# Substitutions in a minibinder against a DinB-like protein

The starting design was a 75-residue minibinder, modelled against a DinB-like domain-containing protein from Chloracidobacterium. All structures and binding effects described here are computational predictions, not measurements.

Target sequence: MPILRSLTQEYKRLLTESHTCLNAIPEAALYWRPALPHHDFSNRSSGESFIALAGGIEYVINGILSNYWDHPAEWTMRETLSTPARLQQYLTDVISLTSKFEATLTDDDLPKVIYLPTPRQTTIGTLLVERLALAAQHYGQAMATWRAFLSTTHHTAPPPIPPESETGT

Starting binder sequence: MTAAEAIEAAEERFERLVERFRRGESPDDSDVDEFEEAGVSIRIFFERTDEARFLVLELTNGSKRRTLYYQVDRQ

Structure prediction before any mutation:
């Protein structure tokens, strides 16, 4: 199997698994943030992690295909993607974009040099591998936050001091 | 004019510039601009790194900011 197709199949797998997980995540849990996040990770809800997963894939694919580097603003998309069904539709759109990408490129494109506006020089293949790793990381965080929601809401413990307001701040 | 209309007009102007550069037109000083409309700060400018040159659209509306990059020297 071509390397490009292996990469895009894994992108689609992560996007599809995210879409399926959202069937079980109620609207109230979608943007719930843990009160005491681990210092090694950004404090994100499951919804924000799924947005980072899909938005990161969209950013890289559109940049490679169209030379437009339009990083999706996670906070703006949260307002637009306010329900599980709306987020699922976005995931479906990114799956379609990934399929178009797969049909447009071949393995011969992977060593081609590309310039990111961050700035950074890399190759298409390197960028795709890095994005896959980040997408898997975002998926893992989304699932961990969802499990934390279930554990917190089912134990009747008082909620921790809210992330938005803390008495000692 | 509303902030949403100003943003849309700036995006359409940016897309027309991008199409001109895709057709091989050379950039010149008249392609850059900076202005404010309906509370939206709009900047169109070039940004150069050692290896690449980007046409940039920067939109700022209060605390919200969006930046679009198009690489003008990519083959």
């Amino acid at each position: 199997m071509p390397i490009l197709r292996s990469l895009t199949q894994e992108y689609k797998r992560l996007l599809t698994e995210s879409h399926t997980c959202l069937n079980a995540i109620p609207e109230a849990a979608l943007y719930w943030r843990p009160a005491l996040p681990h210092h090694d990770f950004s404090n994100r809800s499951s919804g924000e992690s799924f947005i980072a997963l899909a938005g990161g894939i969209e950013y890289v694919i559109n940049g490679i295909l169209s030379n437009y580097w339009d990083h999706p603003a996670e906070w703006t998309m949260r307002e637009t993607l306010s329900t599980p069904a709306r987020l699922q539709q976005y995931l479906t759109d990114v799956i379609s974009l990934t399929s178009k990408f797969e049909a447009t490129l071949t393995d011969d494109d992977l060593p081609k040099v590309i310039y990111l506006p961050t700035p950074r020089q890399t190759t298409i293949g390197t960028l795709l591998v890095e994005r896959l790793a980040l997408a898997a990381q975002h998926y893992g965080q989304a699932m961990a936050t969802w499990r934390a929601f279930l554990s917190t809401t089912h134990h009747t413990a008082p909620p921790p001091i809210p992330p938005e307001s803390e008495t000692g701040t | 004019m509303t902030a949403a209309e100003a943003i849309e007009a700036a995006e359409e102007r940016f897309e027309r510039l991008v199409e001109r550069f895709r057709r091989g037109e050379s950039p010149d000083d008249s392609d850059v601009d900076e202005f404010e409309e309906a509370g939206v700060s709009i900047r169109i400018f070039f940004e150069r790194t050692d290896e690449a040159r980007f046409l940039v659209l920067e939109l700022t509306n209060g605390s919200k900011r969006r930046t679009l990059y198009y690489q003008v020297d990519r083959q």

The binder's fourth strand lay along a target strand, with binder Y69 hydrogen bonded backbone to backbone with target W69, and binder R66 forming a salt bridge with target D70. From the first helix, F14 and V18 packed on target Y68, while R22 hydrogen bonded to the backbone of target S66. Binder T49, E51, A52 and F54 covered a patch formed by target Y115, P117 and P119.

Each substitution below is in the binder, and each design was built on and compared with the best so far, the current lead.

## Q71F

Q71, on the fourth strand, packed against target Y115. With phenylalanine there, the design was predicted to bind more tightly and became the current lead.

F71 packed on both target Y115 and N67 and made a backbone hydrogen bond with N67. Binder F54 also reached target L116, although binder R74 lost hydrogen bonds to target I64 and N67. An aromatic ring probably covers the tyrosine better than a flexible, polar glutamine does.

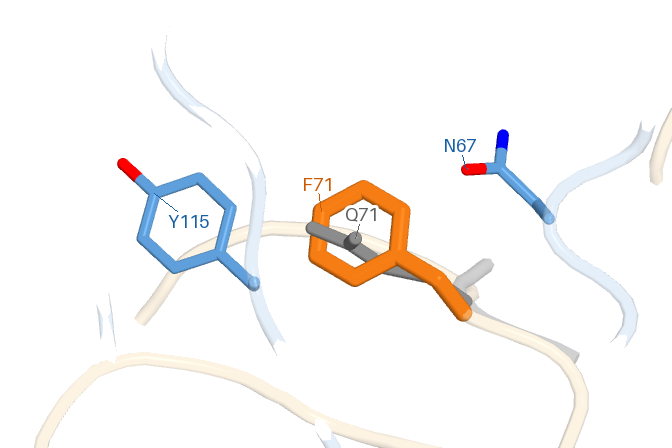
Q71F beside target N67 and Y115, with the old side chain gray, the new one orange and target residues blue. In every panel, a dashed line is a polar contact in that particular model; the description keeps to bonds found in a majority of the models.

## E15Q

On the first helix, E15 only grazed target Y68. Swapping its acid for an amide was predicted to be neutral, and E15 stayed. Q15 did hydrogen bond to that tyrosine, but such a bond may gain little over bonding to water.

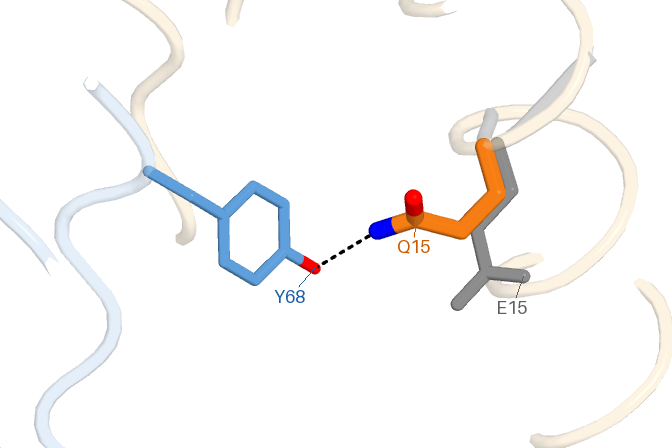
E15Q next to target Y68.

## L59V+K64Y+R66M+R74W

Binder L59, K64 and R66 all touched target W75, with K64 and R66 also forming salt bridges to target E79 and D70, respectively. Binder R74 rested on target Y115. The combination scored far below the current lead and was dropped.

No reliable binding pose emerged. Removing three positive charges, two of them paired with target acids, is a plausible cause, but no single substitution can be blamed.

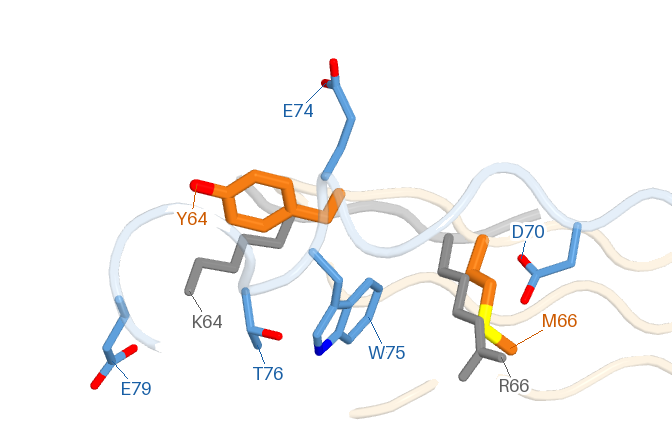
K64Y and R66M with target D70, E74, W75, T76 and E79.

## A52V

A52, on the third strand, sat against target Y115. The valine design scored level with the current lead and was not kept. V52 touched the same tyrosine while neighbouring E51 lost contact with it, so the extra bulk may just have traded one contact for another.

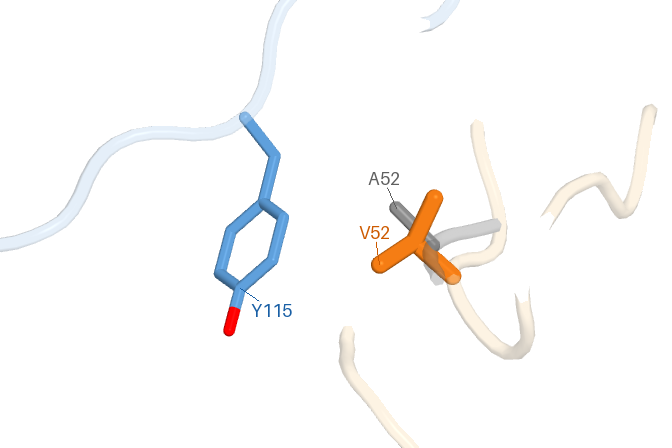
A52V against target Y115.

## E51Q

The loop residue E51 also leaned on target Y115. Glutamine left predicted binding essentially unchanged, so the current lead stood. Q51 kept the contact, suggesting that the negative charge mattered little here.

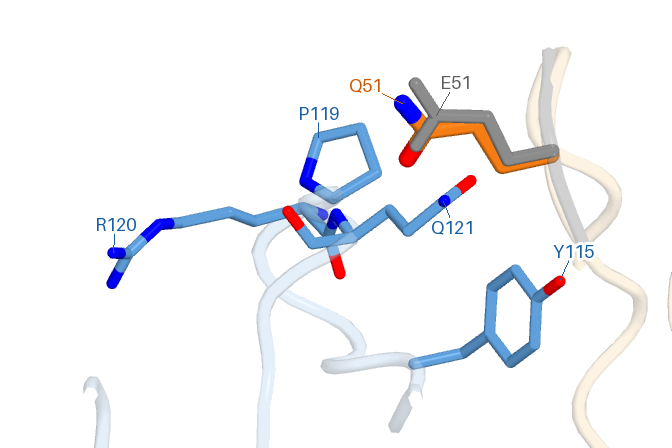
E51Q with target Y115, P119, R120 and Q121.

## Y70F

Binder Y70, on the fourth strand, packed on target N67 and Y68. Removing its hydroxyl was predicted to be neutral, and the tyrosine was retained. F70 still met N67 but no longer Y68, so neither the hydroxyl nor that contact seemed essential.

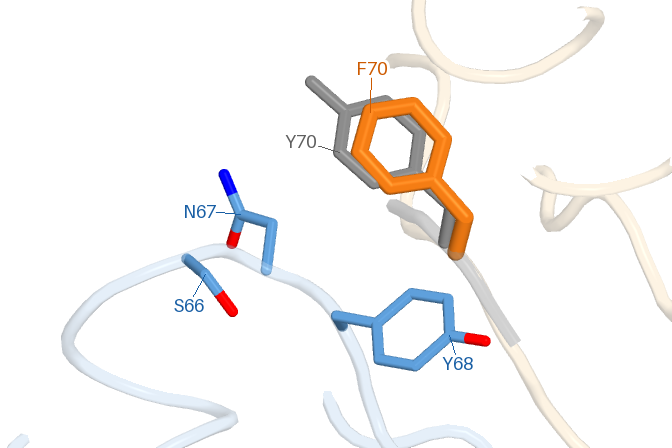
Y70F alongside target S66, N67 and Y68.

## L68I

Binder L68 lay on the fourth strand, against target Y68 and D70. Isoleucine was predicted to stabilize the complex, and this design took over as the current lead.

I68 touched the same residues, and binder R66 gained a contact with target P72. Isoleucine branches at its β-carbon and favors strand geometry, so it may have steadied the pairing strand or simply fitted the space better.

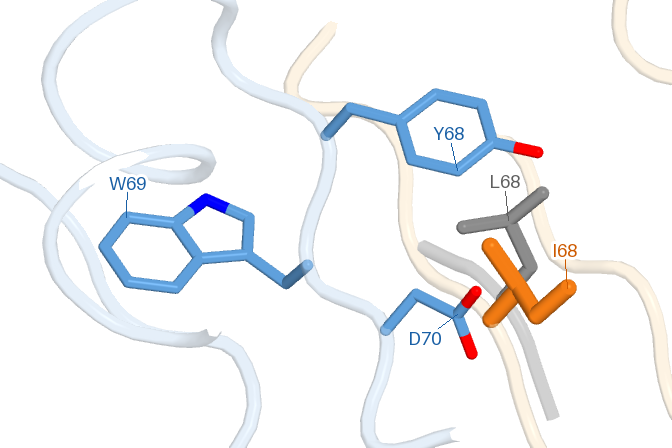
L68I facing target Y68, W69 and D70.

## F54I+K64Y+R66F+Y69W

Binder F54 covered target Y115, L116 and P117, and K64 touched target W75. Binder R66 paired with target D70 and packed on P72 and W75, while binder Y69 bonded to the backbone of target W69 and packed on P117. Together, the substitutions were predicted to be strongly deleterious, and none was kept.

The model could not place this binder with confidence. Again K64 and R66 had both lost their charges, though the altered side chains near target P117 could equally have been responsible.

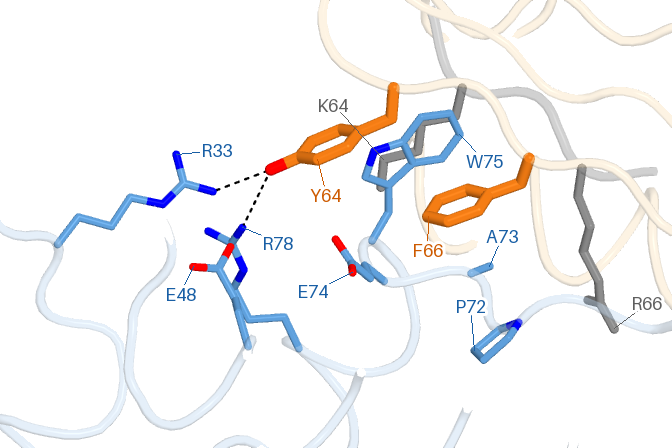
R66F and K64Y with target R33, E48, P72, A73, E74, W75 and R78.

## E8A

E8, on the first helix, had no consistent contact with the target. Alanine scored about the same and was not adopted. It made no steady contact either, as fits a position outside the interface. Binder Y70 lost touch with target Y68 at no apparent cost.

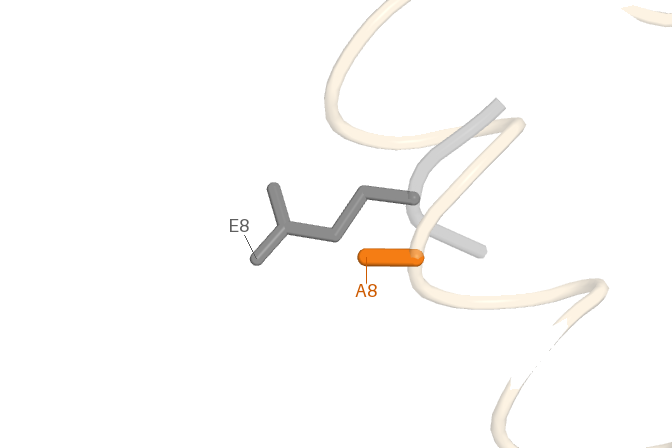
E8A, with no target residue near enough to draw.

## N61D

N61, on the third strand, touched target W75. The change to aspartate was predicted to be neutral, leaving the current lead in place. D61 kept the contact, probably because the two side chains are nearly identical in shape.

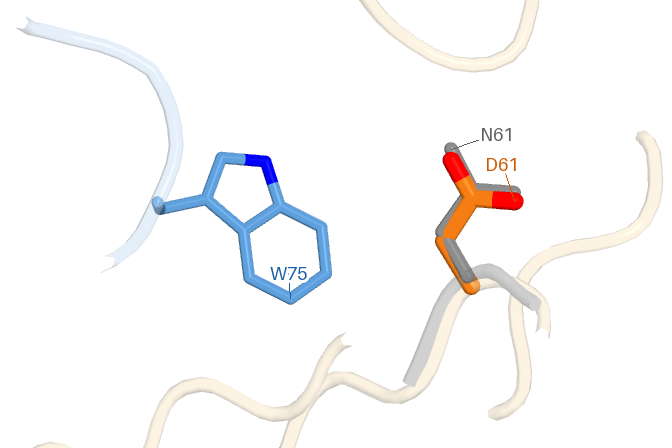
N61D beside target W75.

## E51P+F54W+N61D+K64R

Binder E51 touched target Y115, F54 spanned target Y115, L116 and P117, and binder N61 and K64 both met target W75. This design was predicted to bind much more tightly, and all four substitutions entered the current lead.

Each new residue kept its predecessor's partners. Elsewhere, binder Y70 lost contact with target Y68, and binder E11 came close to the like-charged target D70, so the contacts alone did not explain the gain. Tryptophan offers a broader ring to the target's tyrosine and proline, proline can stiffen a loop, and arginine stacks well on tryptophan while staying positive. Any of these might have contributed. Only N61D had been tested alone, and it had been neutral.

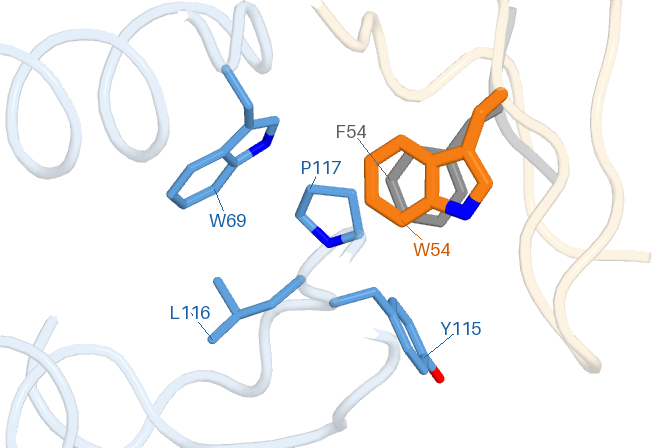
F54W with target W69, Y115, L116 and P117.

## V18F

V18 packed on target Y68 from the first helix. Phenylalanine was predicted to destabilize the complex severely, so valine stayed.

F18 still reached the tyrosine, but binder R22 lost its hydrogen bond to the backbone of target S66. The ring was probably too large for the space and nudged the helix away.

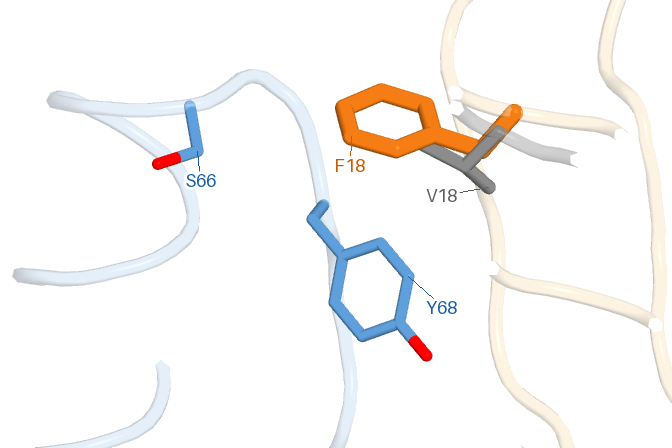
V18F near target S66 and Y68.

## Y69V

Binder Y69 paired with the backbone of target W69 and laid its side chain on target P117. The valine design scored below the current lead and was set aside.

V69 preserved both interactions, but presumably covered much less of the proline than an aromatic ring did. Valine's preference for strands was evidently not enough to compensate.

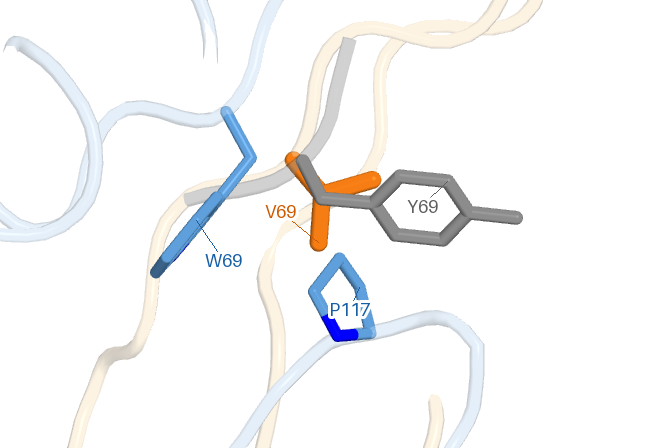
Y69V with target W69 and P117.

## E15Y+R22Q+R64Y+Y69R

In the current lead, binder E15 packed on target Y68, R22 bonded to the backbone of target S66, and R64 lay on target W75. Binder Y69 still met target W69 and P117. Predicted binding was far weaker with these four substitutions, and they were discarded.

Y15, Y64 and R69 kept the old partners, but Q22 made no lasting contact. Losing the bond to target S66, the ring at binder position 69 or the charge at position 64 could each have hurt. Tyrosine at 64 had now appeared in three poorly scoring combinations, though never by itself.

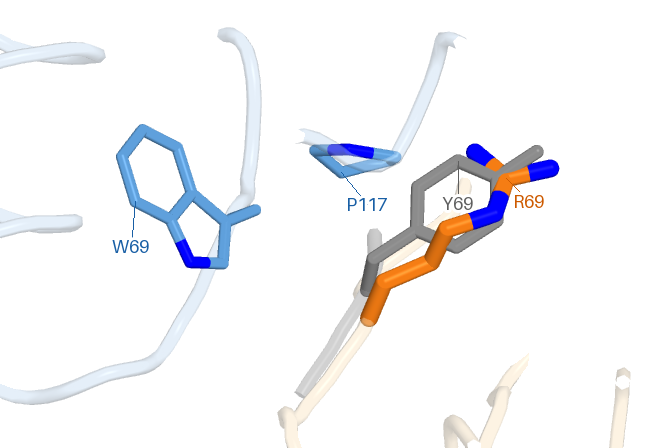
Y69R with target W69 and P117.

## I68L

Binder I68 packed on target Y68 and D70, and this substitution restored the original leucine. It scored far below the current lead, so isoleucine remained.

L68 touched the same residues. Binder Y70 even regained target Y68, and binder E11 moved away from target D70, so the contacts did not account for the drop. Isoleucine had now outscored leucine in two backgrounds, suggesting that side-chain shape or strand preference mattered here.

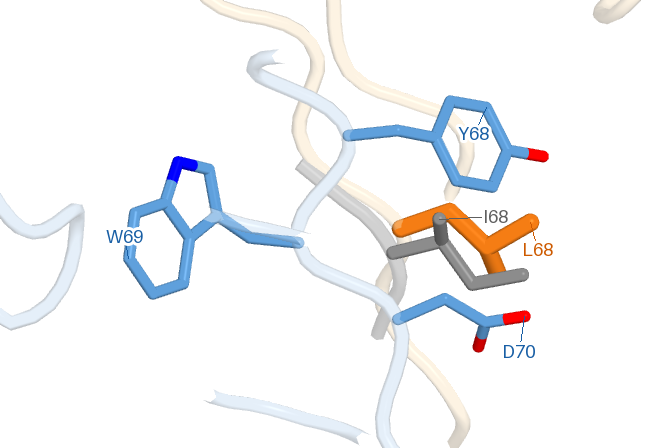
I68L facing target Y68, W69 and D70.

## I68Y

Here the same isoleucine, lying against target Y68 and D70, became tyrosine. The substitution was predicted to be highly deleterious and was not kept. No trustworthy pose was found, perhaps because a large ring could not fit where even leucine had been a poorer match.

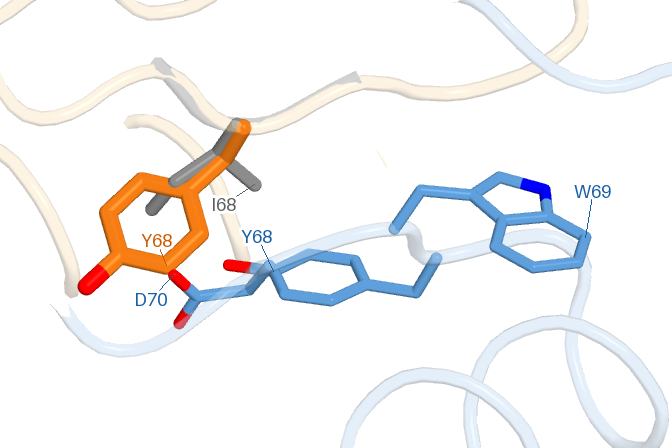
I68Y laid onto the earlier design's pose, with target Y68, W69 and D70.

## The final design

The best design overall carried E51P+F54W+N61D+K64R+L68I+Q71F. It scored far above the starting design, and its interface was predicted with confidence.

Final binder sequence: MTAAEAIEAAEERFERLVERFRRGESPDDSDVDEFEEAGVSIRIFFERTDPARWLVLELTDGSRRRTIYYFVDRQ

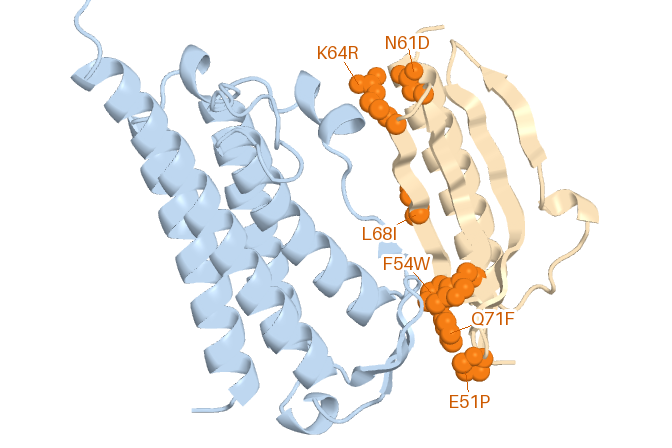
The final complex, with the target pale blue, the binder pale orange and side chains that differ from the start as orange spheres.

## What this target wants from a binder

The predictions favored a binder strand paired with the target's backbone, through binder positions 69 and 71 to target W69 and N67. Along that strand they preferred isoleucine at 68, tyrosine over valine at 69, and phenylalanine over glutamine at 71. The target's Y115, L116 and P117 patch appeared to suit broad aromatic side chains, including tryptophan at binder position 54, although that substitution and proline at 51 were only tested in combination.

On the helix, the models favored compact valine at binder position 18 against target Y68, with R22 reaching the backbone of target S66. The best design also kept positive side chains at binder positions 64 and 66, against target W75 and D70, though their individual value was never isolated.

The predictions argued against phenylalanine at binder position 18, leucine or tyrosine at 68 and, less certainly, replacing the interface's positive residues with uncharged ones. The modest single changes at binder positions 8, 15, 51, 52, 61 and 70 made little predicted difference.